# Mutations in a minibinder against a nuclear transport factor 2 family protein

The target was a nuclear transport factor 2 family protein from Streptomyces canus.

Target sequence: MTAIQRTPTDTVRSLFAAIDDGNFVSEIDTLVAEDVYFHFGSTEPQSTKAALVGTMEALGGSIDGIRHDISALWEPEPGTVVVTCDVHYRRNDGRELTLPCCNVFRVRDGLVHDYRIYMDINPALAP

Starting binder sequence: GSSLRSVYARAFKDGVEVEAEVFLVGANERGEVLVLVEVSYRDGTHSILFYVIVPREVYERLVEAAESGSVEVVVDVDRRTVRVER

This is the structural model for those sequences.
């Protein structure tokens, strides 16, 4: 049996780094499972890596930059990683804002299989 | 599903009663005690996910609610608060 060497917390740190560096789409195959369950705030849950990419690209239509300021990241149970953070958004119109966020990930074999984002994104998307 | 313990709660959004499930996460590395809230509607609004940092004594009551079911849990979605009654 061969396992991916990366720990669950390392997988999640790599995912946030990829997002913040603008490399999420190019790196996603090393981070996220094909059949990932994805639920973002008040949106409908989605399945598949392709749906997750679509959501991130749609967000990019109004968001110029993003940075996660992680305040805590820990593994309360094997394979489950919880992150609390402030997310800094730069909008395409030049406005900036910061929103609190909690993410819960389930990781297996170095890949995210379940990705839930507990936050209200609407202030970042308002006209 | 979830491996986290949870309890069902009555929730209120814009004065309308809805249902929520409150998941017990526990203390983070900073010692803050967290719960996650999942709100579901049938009135045409989406599911809502958010977290709440609660006082330790509230968290302990939520654990009691999850174990016994004898304690009522109430969520105010607009204020993003969780409280335990009785």
């Amino acid at each position: 049996m061969t396992a991916i060497q990366r720990t669950p917390t390392d997988t999640v740190r790599s995912l946030f780094a990829a997002i913040d560096d603008g490399n999420f789409v190019s790196e996603i195959d090393t981070l996220v499972a094909e059949d990932v369950y994805f639920h973002f705030g008040s949106t409908e849950p989605q399945s598949t890596k392709a749906a997750l990419v679509g959501t991130m690209e749609a967000l990019g239509g109004s968001i110029d930059g993003i940075r996660h300021d992680i305040s805590a990241l820990w593994e309360p149970e094997p394979g489950t990683v919880v992150v609390t953070c402030d997310v800094h958004y730069r909008r395409n119109d030049g406005r900036e804002l910061t929103l609190p966020c909690c993410n819960v990930f389930r990781v297996r074999d170095g890949l995210v299989h379940d990705y839930r984002i507990y936050m209200d994104i609407n202030p970042a998307l308002a006209p | 599903g979830s491996s986290l313990r949870s309890v069902y709660a009555r929730a209120f959004k814009d004065g309308v009663e809805v249902e929520a499930e409150v998941f017990l996460v526990g203390a983070n590395e900073r010692g803050e005690v967290l719960v996650l809230v999942e709100v579901s509607y049938r009135d045409g609004t989406h599911s809502i996910l958010f977290y709440v940092i609660v006082p330790r004594e509230v968290y302990e009551r939520l654990v009691e609610a999850a174990e016994s079911g004898s304690v009522e849990v109430v969520v105010d979605v607009d204020r993003r608060t969780v409280r335990v009654e009785r």

All structures and effects on binding described here were computed, and should be read as plausible estimates rather than measurements.

(1) His46Pro/Ser68Asn was predicted to be neutral relative to the starting binder, which remained the working design. Binder His46, in a loop, had rested against target Ser42 and hydrogen-bonded to target Glu44. Proline, which has no hydrogen-bond donor, simply packed against Glu44. Binder position 68, in the helix, made no stable contact with the target as either serine or asparagine.

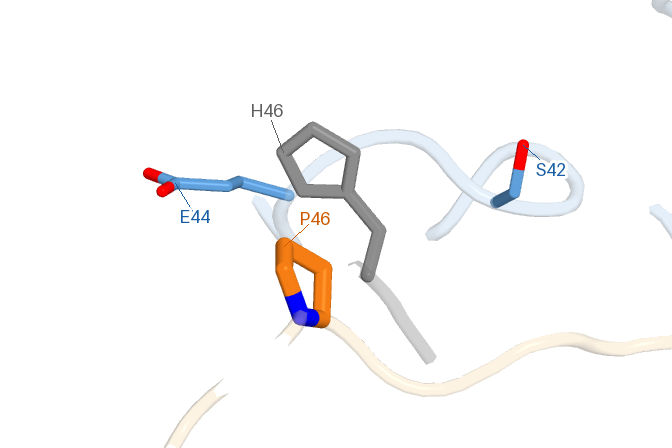
His46Pro, with the old side chain in gray, the new one in orange and target Ser42 and Glu44 in blue. These views use one predicted model apiece and draw its polar contacts as dashes; some don't hold up in repeat predictions, and the text doesn't count them.

(2) His46Pro alone ranked about level with the working design and was not retained. The Ser42 contact and Glu44 hydrogen bond on the target again gave way to packing against Glu44. This suggested that the hydrogen bond was dispensable, and that Ser68Asn had masked neither a gain nor a loss in mutant 1.

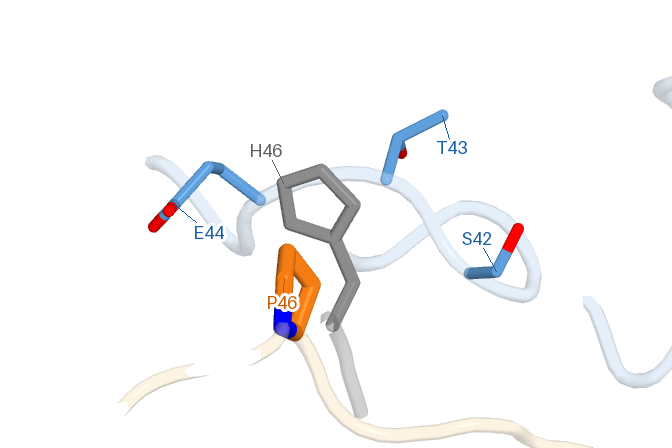
His46Pro beside target Ser42, Thr43 and Glu44.

(3) Val37Thr was a poorer predicted binder and was discarded. Both valine and threonine at this site in binder strand 3 only grazed target Tyr118, so the contacts did not explain the result. Threonine has nearly the shape of valine but replaces a methyl group with a hydroxyl, which may have suited the binder's own packing less well.

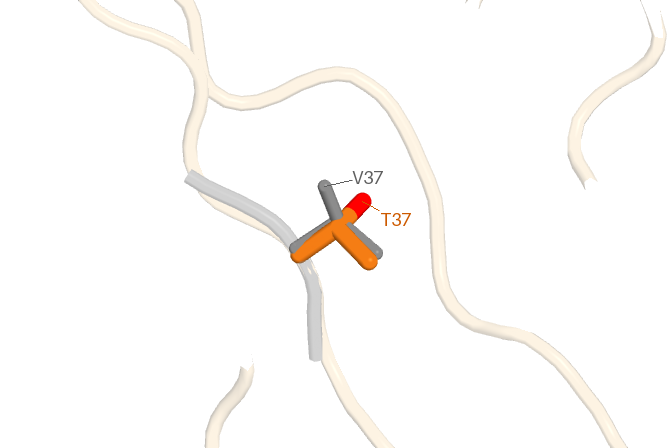
Val37Thr, with no target residue near enough to be drawn.

(4) Leu34Arg/Ser68Asn ranked far lower and was rejected. Leu34, in binder strand 3, had packed against the indole ring of target Trp74, whereas binder Ser68 had no lasting target contact. The mutant could not be placed reliably on the target. Because Ser68Asn had been tolerated in mutant 1, the likelier cause was the exchange of a hydrophobic partner of Trp74 for a long, charged side chain.

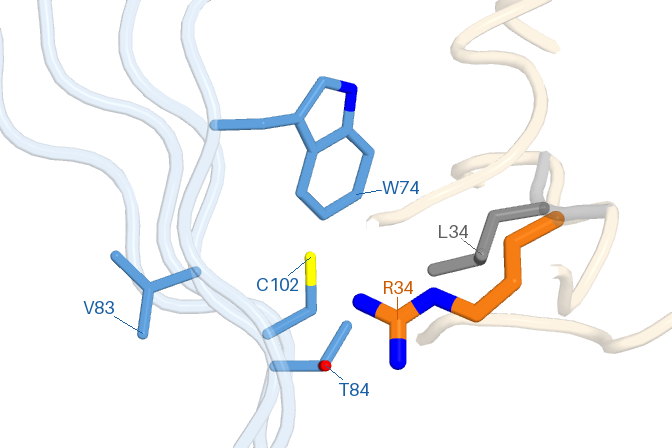
Leu34Arg superimposed on the earlier design's pose, with target Trp74, Val83, Thr84 and Cys102.

(5) Val25Arg was predicted to be strongly deleterious, leaving the working design unchanged. Val25, in binder strand 2, had sat against target Trp74 and Val82, and with arginine no dependable binding mode emerged. A compact aliphatic side chain suits such a nonpolar patch, whereas arginine probably brought both excess bulk and a charge that was costly to bury.

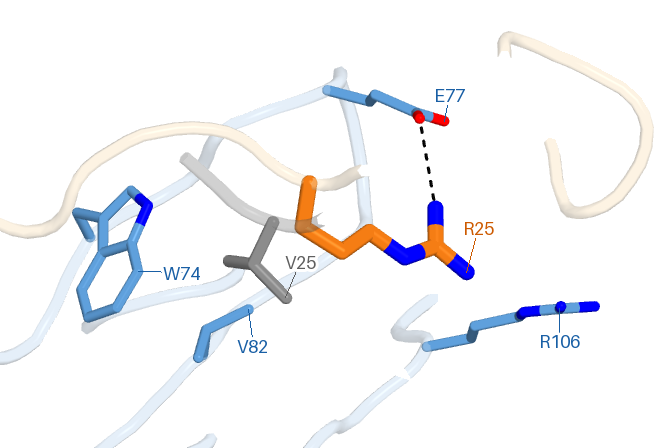
Val25Arg with target Trp74, Glu77, Val82 and Arg106.

(6) Val25Leu/Phe50Ile had lower predicted affinity and was not kept. Binder Leu25 still reached target Val82 but no longer met Trp74. In binder strand 4, Phe50 had brushed target Tyr118 and Met119, while Ile50 made no persistent contact. Three polar links also disappeared: the hydrogen bond from binder Ser3 to target Glu77, the salt bridge from binder Glu38 to target Arg116, and the backbone hydrogen bond between binder Leu49 and target Gly41. These scattered losses suggested that the binder had shifted even though both sites stayed hydrophobic, but neither mutation could be singled out.

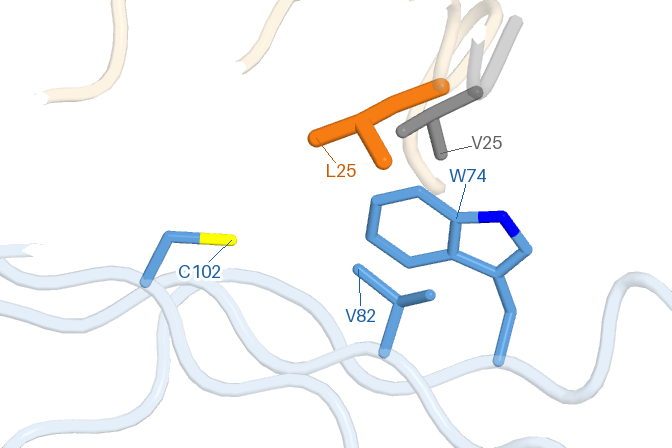
Val25Leu with target Trp74, Val82 and Cys102.

(7) Ser3His left predicted affinity essentially unchanged and was not adopted. Ser3, in the binder's N-terminal loop, had hydrogen-bonded to target Glu77; histidine instead lay against target Arg106 and hydrogen-bonded to it. The backbone bond between binder Leu49 and target Gly41 was lost. The new interactions may have roughly compensated for the old ones.

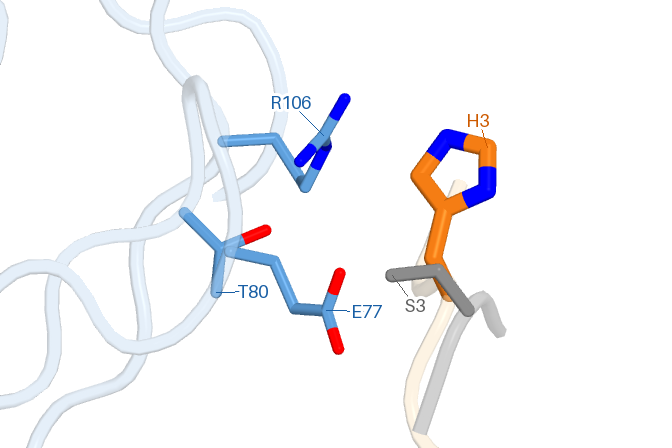
Ser3His with target Glu77, Thr80 and Arg106.

(8) Tyr51Leu was a much poorer predicted binder and was dropped. Tyr51, in binder strand 4, had lain across target strand residues Pro100, Cys101 and Cys102, and the leucine mutant had no well-defined position on the target. Hydrophobicity alone thus seemed insufficient here. Leucine lacks the reach, flat ring and hydroxyl of tyrosine, any of which could have mattered.

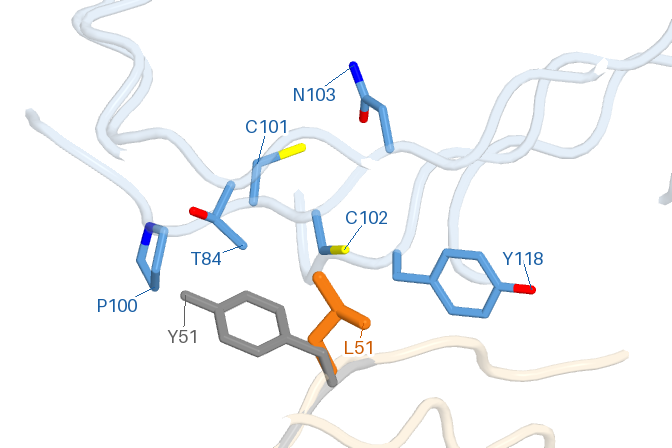
Tyr51Leu overlaid on the earlier design's pose, with target Thr84, Pro100, Cys101, Cys102, Asn103 and Tyr118.

(9) For Glu29Lys/Leu49Ile, predicted affinity was far lower, and the working design stood. Glu29, in a binder loop, had only skimmed target Ala72, Leu73 and Trp74. Leu49, in binder strand 4, had packed against target His39, Gly41 and Tyr118, with a backbone hydrogen bond to Gly41. The mutant complex was too uncertain for contacts to be assigned. Isoleucine branches closer to the backbone than leucine and may have fitted this site poorly, but the charge reversal at position 29 could also have been responsible.

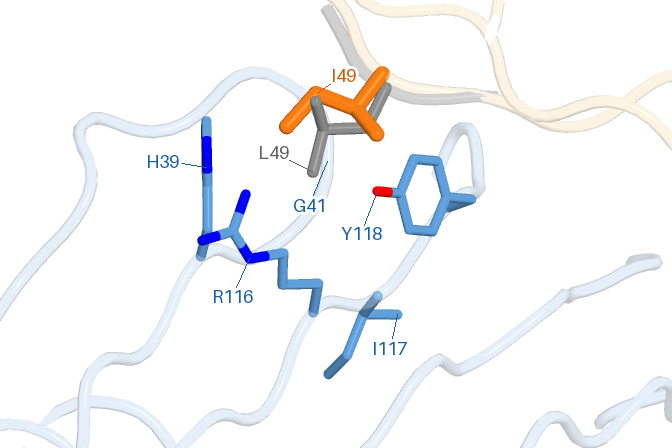
Leu49Ile placed on the earlier design's pose, with target His39, Gly41, Arg116, Ile117 and Tyr118.

(10) Ser47Ile ranked higher and became the working design. Ser47, in binder strand 4, had made glancing contact with target His39, Gly41, Ser42 and Thr43, and isoleucine merely brushed Ser42, so local packing did not account for the gain. Elsewhere, binder Val25 gained contact with target Pro76, and the backbones of binder Gly26 and Glu32 formed hydrogen bonds to target Trp74. Binder Arg30 stopped packing against target Ser71, and binder Leu49 lost its backbone bond to target Gly41. Isoleucine favors strand conformations and may have helped the sheet settle into a better fit around Trp74.

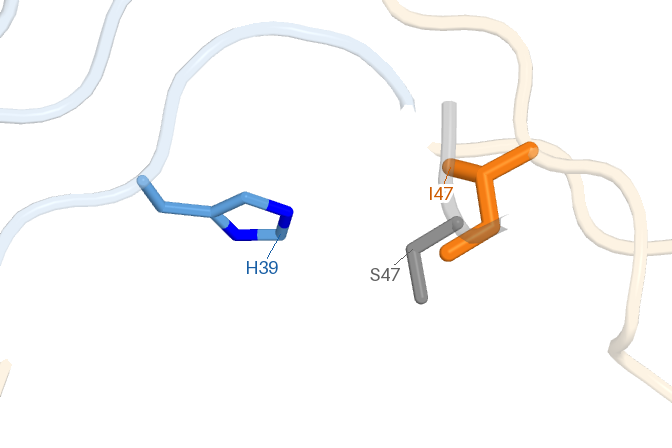
Ser47Ile with target His39.

(11) Glu29Asp, made in the new working design, was predicted to be neutral and was not carried forward. Neither side chain at this binder loop position engaged the target consistently, which was in keeping with the lack of effect from shortening it while preserving its charge.

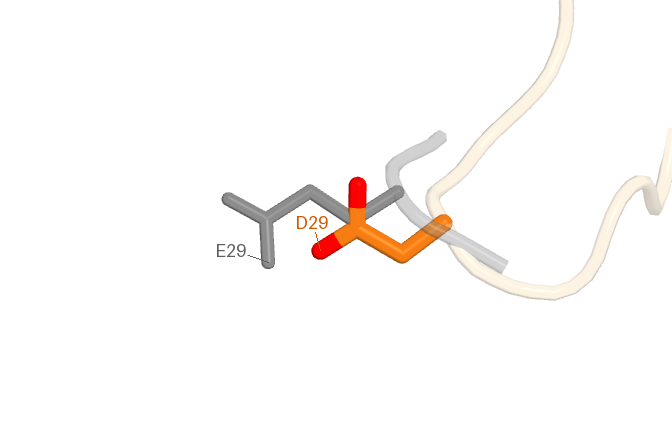
Glu29Asp, with no target residue within drawing range.

(12) Val7Ala ranked lower and was set aside. Position 7, in binder strand 1, had no stable target contact before or after, so the interface offered no explanation. Alanine is smaller and a weaker strand former than valine, and may have given the binder's fold less support.

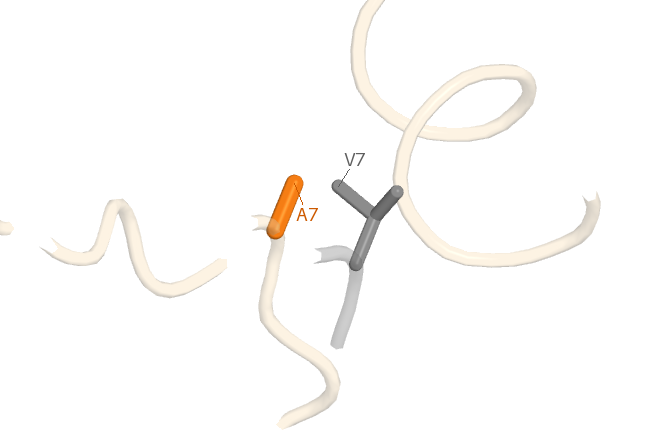
Val7Ala, with no target residue close enough to show.

(13) Leu34Arg alone was predicted to be highly deleterious and was rejected. Binder Leu34 had still packed against target Trp74 in the working design, and arginine again left the complex without a reliable arrangement. This mutation was therefore sufficient for a large predicted loss, supporting the inference from mutant 4 that the site called for a nonpolar side chain.

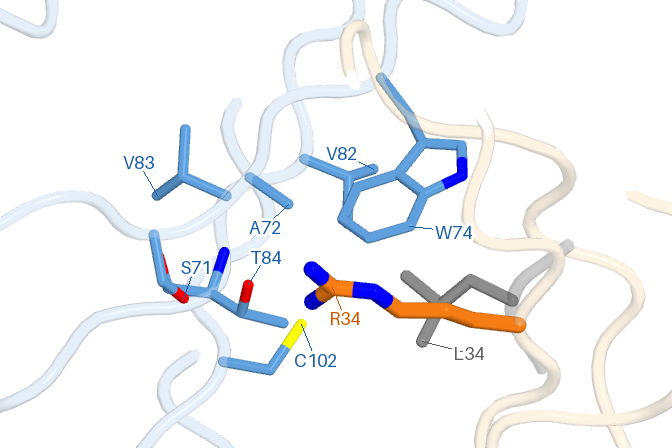
Leu34Arg superimposed on the earlier design's pose, with target Ser71, Ala72, Trp74, Val82, Val83, Thr84 and Cys102.

(14) His46Pro, now combined with the retained Ile47, gave a better predicted binder and entered the working design. In this background binder His46 had no steady contact with the target, whereas Pro46 packed against target Glu44. In mutants 1 and 2 proline had replaced existing interactions, but here it added one at an idle position, which plausibly explained the different outcome. Its ring may also have restrained the loop.

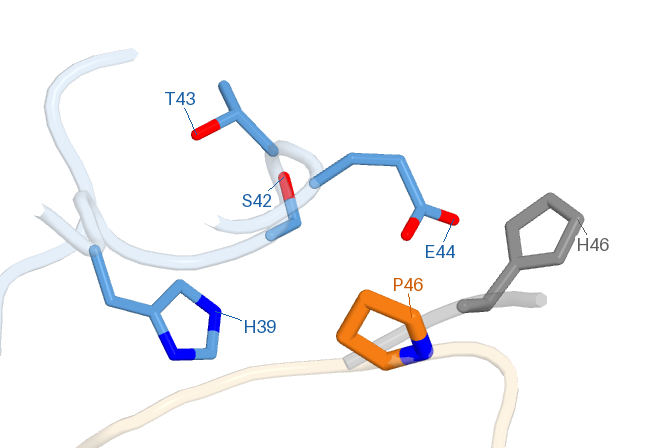
His46Pro, with the old binder laid onto the new pose, beside target His39, Ser42, Thr43 and Glu44.

(15) Glu29Asp/Leu34Arg ranked far lower than the working design and was discarded. Binder Glu29 had lacked a stable target contact, while binder Leu34 had rested on target Trp74; no trustworthy complex was obtained for the mutant. Given mutants 11 and 13, the arginine was very probably responsible, and the aspartate did not rescue it.

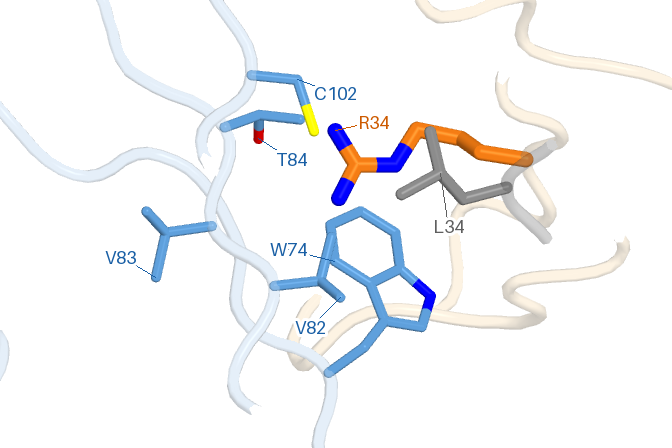
Leu34Arg overlaid on the earlier design's pose, with target Trp74, Val82, Val83, Thr84 and Cys102.

(16) Glu29Asp/Ile53Arg was predicted to be beneficial, and both mutations were retained. Ile53, in binder strand 4, had packed against target Trp74, whereas Arg53 hydrogen-bonded to target Thr84. The backbone of binder Gly1 also gained a hydrogen bond to target Arg106. Binder position 29 remained without a steady contact, and Glu29Asp had been neutral in mutant 11, making Ile53Arg the likelier source of the gain, although it was not tested alone. Arginine may have suited this site, unlike binder positions 25 and 34, because its charged tip could reach a polar partner.

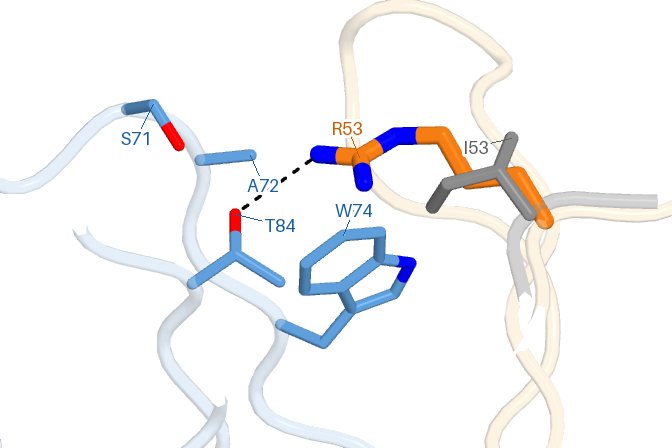
Ile53Arg with target Ser71, Ala72, Trp74 and Thr84.

The best design overall was mutant 16, which carried Glu29Asp/His46Pro/Ser47Ile/Ile53Arg. It ranked far higher than the starting binder, and its interface was predicted with confidence.

Final binder sequence: GSSLRSVYARAFKDGVEVEAEVFLVGANDRGEVLVLVEVSYRDGTPIILFYVRVPREVYERLVEAAESGSVEVVVDVDRRTVRVER

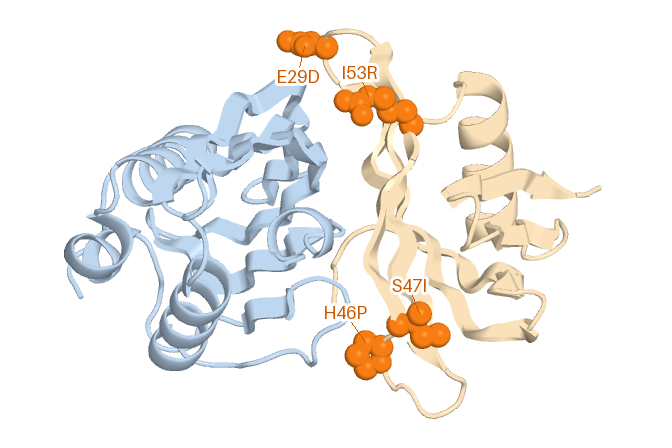
The final complex, with the target in pale blue, the binder in pale orange and the side chains that differ from the start as orange spheres.

Taken together, the predictions favored a binder sheet presenting hydrophobic side chains to the target's strands. Target Trp74 was central, receiving packing from binder Val25, Asn28 and Leu34 and backbone hydrogen bonds from binder Gly26 and Glu32. The preferred binder residues were a compact aliphatic one at 25, a nonpolar one at 34, and the aromatic Tyr51, which finally lay against target Thr84, Cys101 and Cys102. Binder Leu36 and Leu49 extended this surface onto target Tyr118, and binder Glu38 added a hydrogen bond to that tyrosine and a salt bridge to target Arg116, although none of these three was mutated alone.

Around this core, the predictions favored isoleucine at binder position 47, proline at 46 once that isoleucine was present, and probably arginine at 53, within reach of target Thr84. Binder position 3 accepted serine or histidine, and position 29 either acidic residue. The predictions argued against arginine at binder positions 25 and 34, leucine at 51, and the pairs Val25Leu/Phe50Ile and Glu29Lys/Leu49Ile. They also disfavored shrinking binder Val7 or making binder Val37 polar, even though these strand residues had little or no contact with the target.